The target is an HTH cro/C1-type domain-containing protein, or possibly one domain of it: MKTKVKELRTEVKMTQQQLADLVYVSSRTIISIEKGQYSPSLMLAYRMAQVFGVTVEDLCCLKENKELEDRQYEDL

The starting binder is an antibody Fv: VH: EVQLVESGGGLVQPGRSLRLSCTASGFNFTEHFMDWVRQAPGKGLEWVAEIAIPDSDVHTEYAESVKGRFTISRDDSKSIVYLQMNSLRTEDTALYYCTRWLMEIENDRGFVWMDVWGKGTTVTVSS VL: DIQMTQSPSSVSASVGDRVTITCRASQSISSNLNWYQQKPGKAPKLLIYKASTLQSGVPSRFSGSGSGTDFTLTISSLQPEDFASYFCQQIDRIPLTFGGGTKVEME

The site includes the target's helical residues S27, R28, T29, I31, K35 and L44, and its loop residues S26, Y38 and S41. At the start, heavy-chain CDR-H1 lies against R28 and I31, CDR-H2 meets R9, I31 and K35, and CDR-H3 reaches from R28 across to L44. Numbering is sequential along each chain. Both the structures and the effects on binding come from computational predictions of the interface, and none is measured.

## Heavy-chain N107W

Heavy-chain N107, in CDR-H3, only grazes target Y38. With tryptophan here, the variant is predicted to bind more weakly than the starting design, which remains the running best. No reliable model of the complex emerges, so it is only a guess that the indole is too bulky for this position.

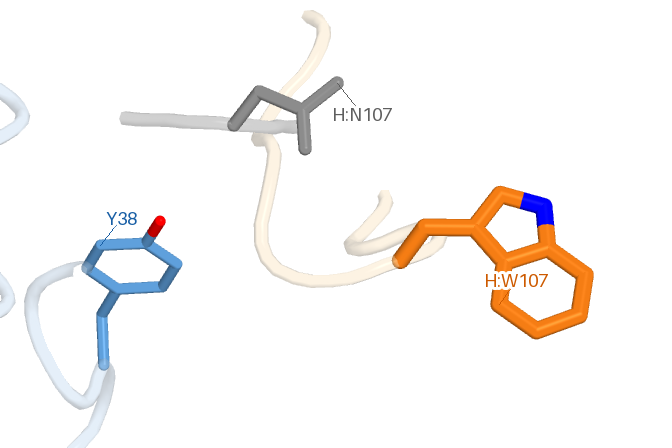
Heavy-chain N107W laid onto the earlier design's pose beside target Y38, with the old side chain gray, the new one orange and the target blue. Throughout, dashed lines are the polar contacts of just the one model drawn; the description keeps to bonds found in a majority of the models.

## Heavy-chain W101L

Leucine replaces heavy-chain W101, a CDR-H3 residue that rests against target R28. The change is predicted to be advantageous and is carried forward. L101 hardly reaches R28, so the contacts do not explain the gain. A smaller side chain may leave the arginine more room among its other partners.

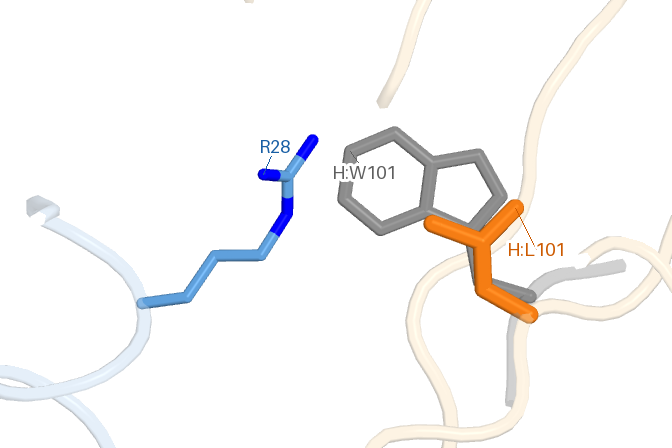
Heavy-chain W101L with target R28.

## Heavy-chain D108L

Heavy-chain D108, in CDR-H3, makes backbone hydrogen bonds to target T29 and Y38. It also hydrogen-bonds to Y38 and to the side chain and backbone of S41, and sits against Y38, S41 and L44. Leucine in its place is predicted to be severely damaging and is dropped. The variant cannot be placed on the target with confidence. Leucine is roughly aspartate's shape but has no side-chain acceptors, which suggests that the polar network matters here.

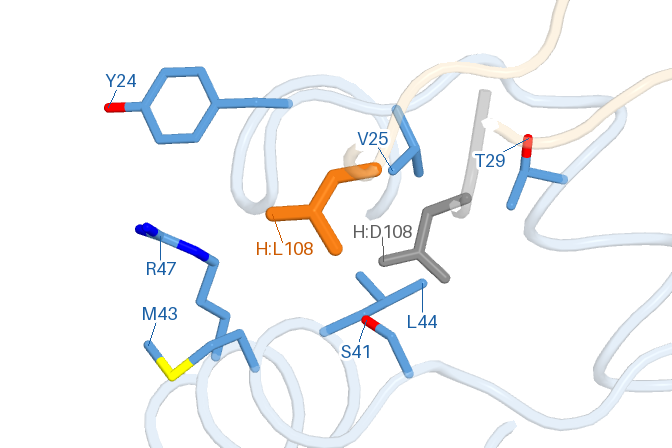
Heavy-chain D108L among target Y24, V25, T29, S41, M43, L44 and R47.

## Heavy-chain V112I

This change adds a carbon to heavy-chain V112, which leans on target R28 from CDR-H3. It is predicted to be tolerated, with no clear gain, and the running best keeps valine. I112 makes the same contact, so the extra bulk apparently finds nothing new to hold.

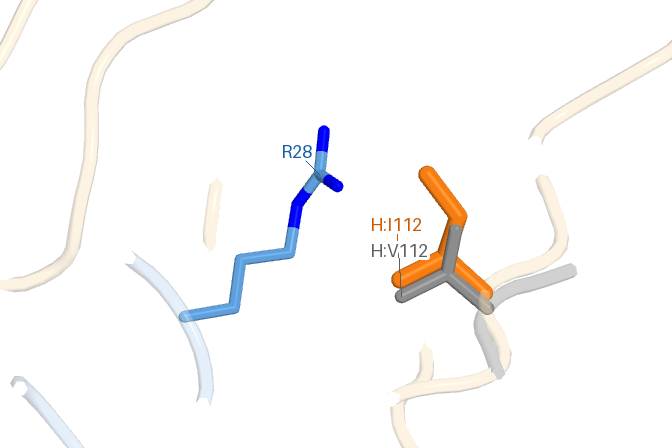
Heavy-chain V112I next to target R28.

## Heavy-chain D108S

Heavy-chain D108, with its links to target T29, Y38, S41 and L44, now becomes serine. Weaker binding is predicted, and aspartate stays.

S108 keeps a hydrogen bond to S41 and contact with L44, but loses T29 and Y38. Elsewhere, heavy-chain A52 and L101 settle against target I31 and R28 respectively, and heavy-chain M103 gains a backbone hydrogen bond to Y38. These additions seem not to cover the loss. Preserving part of the polar network may be why serine costs less than leucine.

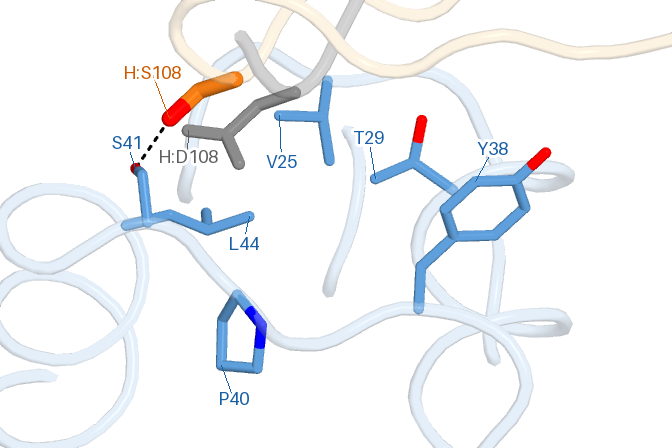
Heavy-chain D108S with target V25, T29, Y38, P40, S41 and L44.

## Heavy-chain G110R

Arginine replaces heavy-chain G110, a CDR-H3 residue in faint contact with target T29. The variant is predicted to bind far more weakly and is set aside. Its bound arrangement is uncertain, but a long, positive side chain near target R28 could bring both crowding and repulsion.

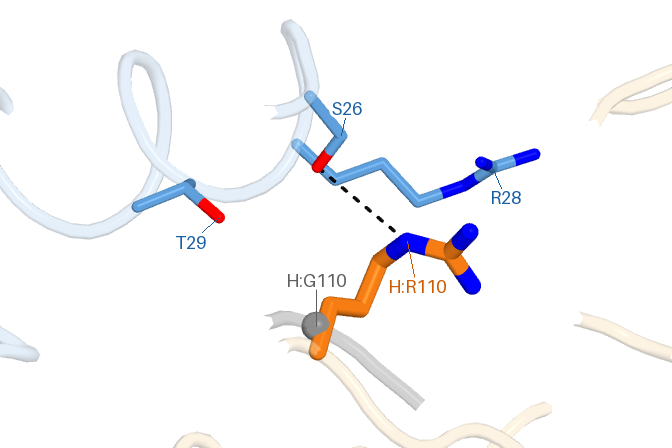
Heavy-chain G110R with target S26, R28 and T29.

## Heavy-chain D57E

In CDR-H2, heavy-chain D57 forms a salt bridge with target R9. Lengthening it to glutamate leaves predicted binding about the same, so the running best is unchanged. E57 still pairs with R9, probably because the flexible arginine can meet either acid.

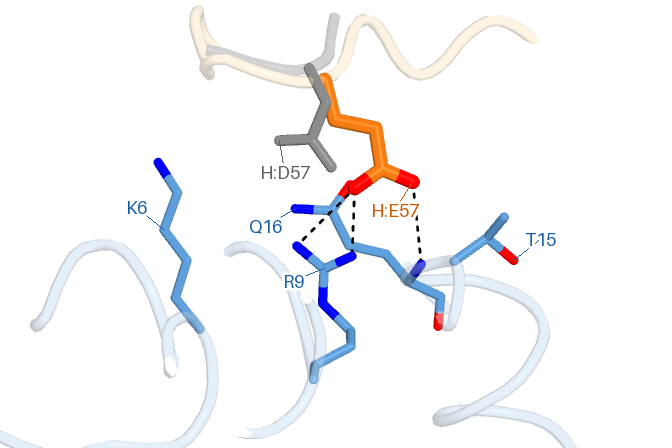
Heavy-chain D57E with target K6, R9, T15 and Q16.

## Light-chain I94Y

Light-chain I94, in CDR-L3, just brushes target R28. The tyrosine variant is predicted to bind more tightly and becomes the running best. Y94 hydrogen-bonds to R28, and light-chain I91 picks up a backbone hydrogen bond to the same residue. The likely benefit is that the arginine gains polar partners where isoleucine's side chain offers only hydrocarbon.

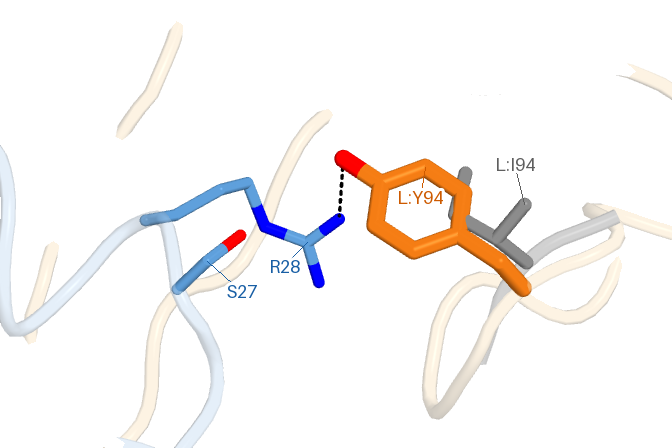
Light-chain I94Y beside target S27 and R28.

## Heavy-chain I105L

Heavy-chain I105, in CDR-H3, lies against target Y38. Swapping it for its isomer leucine is predicted to be damaging, and isoleucine is retained. L105 still meets Y38 and also reaches target T29, so wider contact does not ensure a better design. Isoleucine's branch at the β-carbon may help shape the loop.

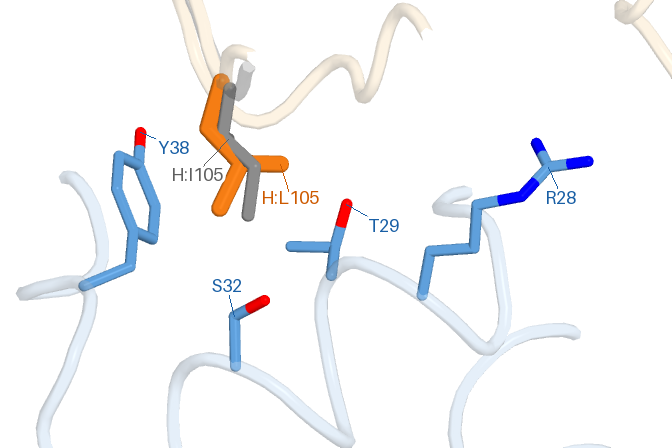
Heavy-chain I105L with target R28, T29, S32 and Y38.

## Heavy-chain I105P

Here proline takes the place of heavy-chain I105 next to target Y38. Much weaker binding is predicted, and the running best stands. There is no dependable pose to inspect. Proline restricts the backbone and removes its amide hydrogen, which could distort the loop that also carries heavy-chain D108.

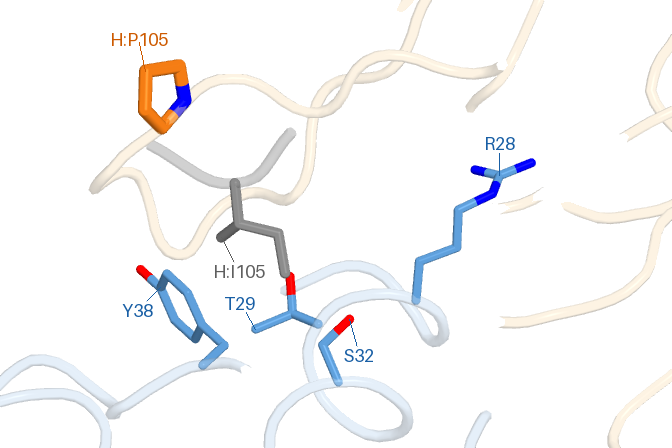
Heavy-chain I105P with target R28, T29, S32 and Y38.

## Heavy-chain G110D

In the running best, heavy-chain G110 lightly touches target S26, R28 and T29. With aspartate there, the variant is predicted to bind far more tightly, and the change is kept.

D110 hydrogen-bonds to S26, lies against R28 and forms a salt bridge with it. Light-chain Y94 now also presses on R28, while light-chain I91 loses its backbone hydrogen bond. The opposite results for aspartate and arginine point to charge complementarity as the main reason, though size may contribute.

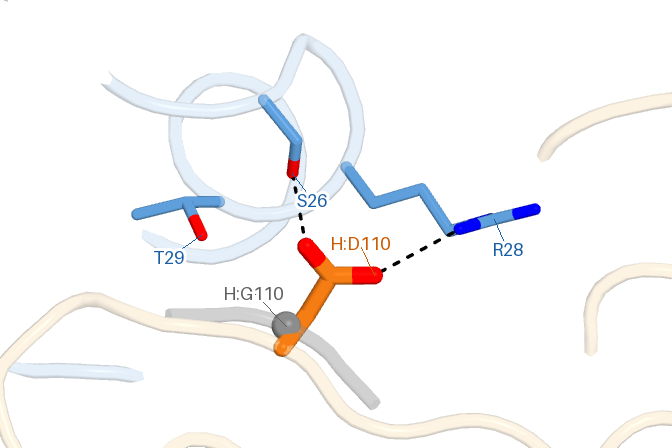
Heavy-chain G110D with target S26, R28 and T29.

## Heavy-chain I105V

Valine shortens heavy-chain I105, the neighbor of target Y38, by one carbon. The change is predicted to be roughly neutral and is not adopted. V105 keeps the Y38 contact, although the bridge from heavy-chain D57 to target R9 disappears. Valine shares isoleucine's β-branch, which leucine and proline lack, supporting a preference for that shape.

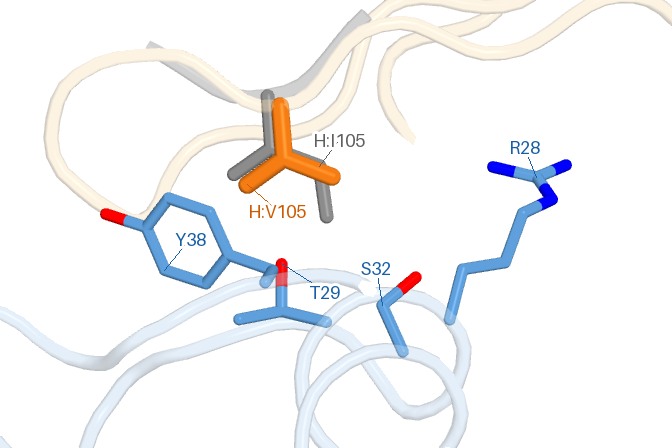
Heavy-chain I105V with target R28, T29, S32 and Y38.

## Light-chain I91P

Light-chain I91, in CDR-L3, has no consistent target contact in the running best. Proline here is predicted to be advantageous, and this variant takes over as the running best. P91 restores the position's backbone hydrogen bond to target R28, perhaps by holding its carbonyl in a suitable orientation. Heavy-chain D57 loses its bridge to target R9 here too, suggesting that the pair is dispensable.

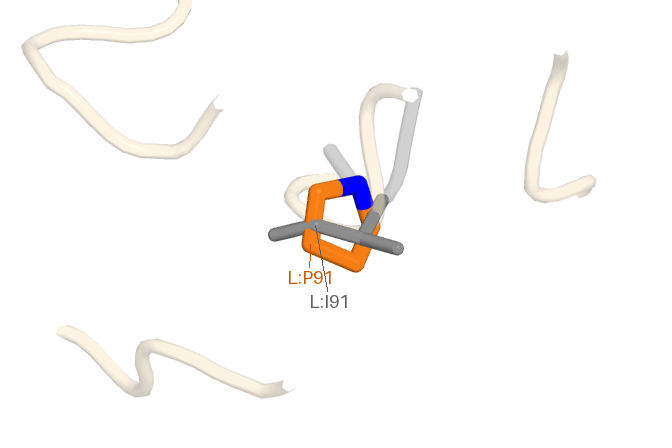
Light-chain I91P, with no target residue near enough to be drawn.

## Heavy-chain N107H

Histidine replaces heavy-chain N107 at the fringe of target Y38. Predicted binding is essentially unchanged, and asparagine stays. H107 makes the same marginal contact. The position seems to accommodate a small ring more readily than tryptophan's large one, without profiting from it.

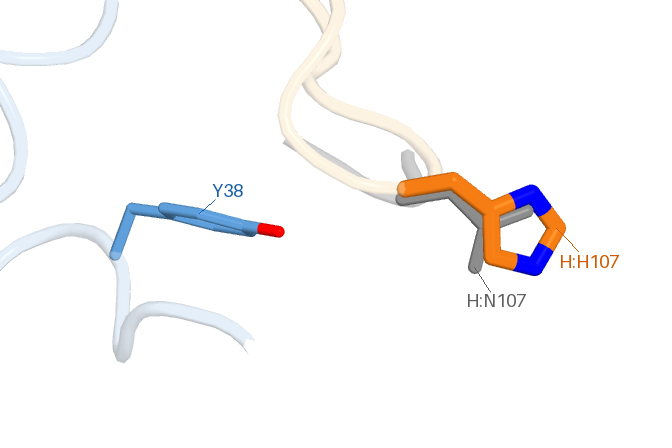
Heavy-chain N107H beside target Y38.

## Heavy-chain E50R

Heavy-chain E50, in CDR-H2, forms a salt bridge with target R28, and arginine reverses its charge. The change is predicted to be highly damaging and is discarded.

R50 puts a positive charge close to R28, and the repulsion probably shifts CDR-H2. Heavy-chain H59 loses its hydrogen bond to target S27, and heavy-chain D55 loses both its bridge to target K6 and its proximity to the like-charged E34. Heavy-chain D57 regains target R9 and heavy-chain I105 reaches target T29, apparently without compensating.

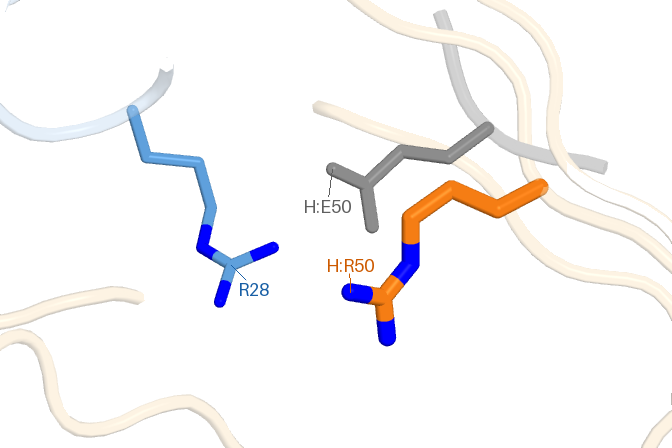
Heavy-chain E50R with target R28.

## The overall best design

The best design combines heavy-chain W101L/G110D with light-chain I91P/I94Y. Its interface is confidently modelled, and it is predicted to bind far more tightly than the start.

Its sequence is: VH: EVQLVESGGGLVQPGRSLRLSCTASGFNFTEHFMDWVRQAPGKGLEWVAEIAIPDSDVHTEYAESVKGRFTISRDDSKSIVYLQMNSLRTEDTALYYCTRLLMEIENDRDFVWMDVWGKGTTVTVSS VL: DIQMTQSPSSVSASVGDRVTITCRASQSISSNLNWYQQKPGKAPKLLIYKASTLQSGVPSRFSGSGSGTDFTLTISSLQPEDFASYFCQQPDRYPLTFGGGTKVEME

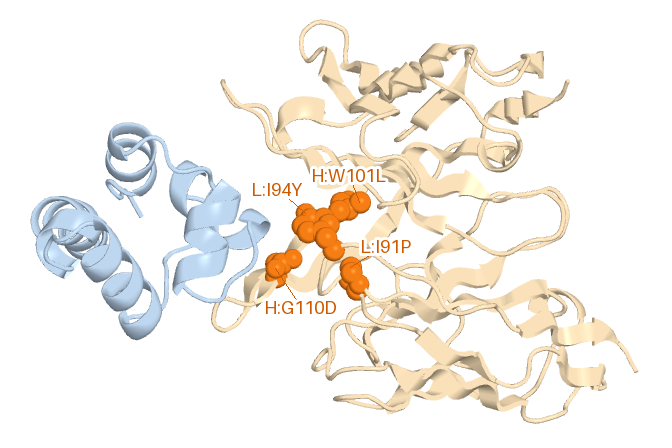
The whole final complex, with the target pale blue, the binder pale orange and the side chains that differ from the start as orange spheres.

## What the target wants

The predictions favor surrounding target R28 with acids and hydrogen-bond acceptors. Heavy-chain E50 and D110 supply the negative charge, while light-chain Y94 and the backbone of light-chain P91 add hydrogen bonds. Heavy-chain F33, M103 and V112 provide nonpolar contact around the same arginine, and leucine is preferred to tryptophan at heavy-chain 101.

Around target T29, Y38, S41 and L44, they favor aspartate at heavy-chain 108 for its polar network, and a β-branched hydrophobic residue, isoleucine or valine, at heavy-chain 105. Heavy-chain I53, P54, D55 and H59 cover the surface around target K6, S27, I31 and K35, though no variant tests them. Heavy-chain 57, 107 and 112 accept modest changes with no predicted gain.

The changes to avoid are arginine at heavy-chain 50 or 110 near target R28, loss of the carboxylate at heavy-chain 108, leucine or proline at heavy-chain 105, and tryptophan at heavy-chain 107.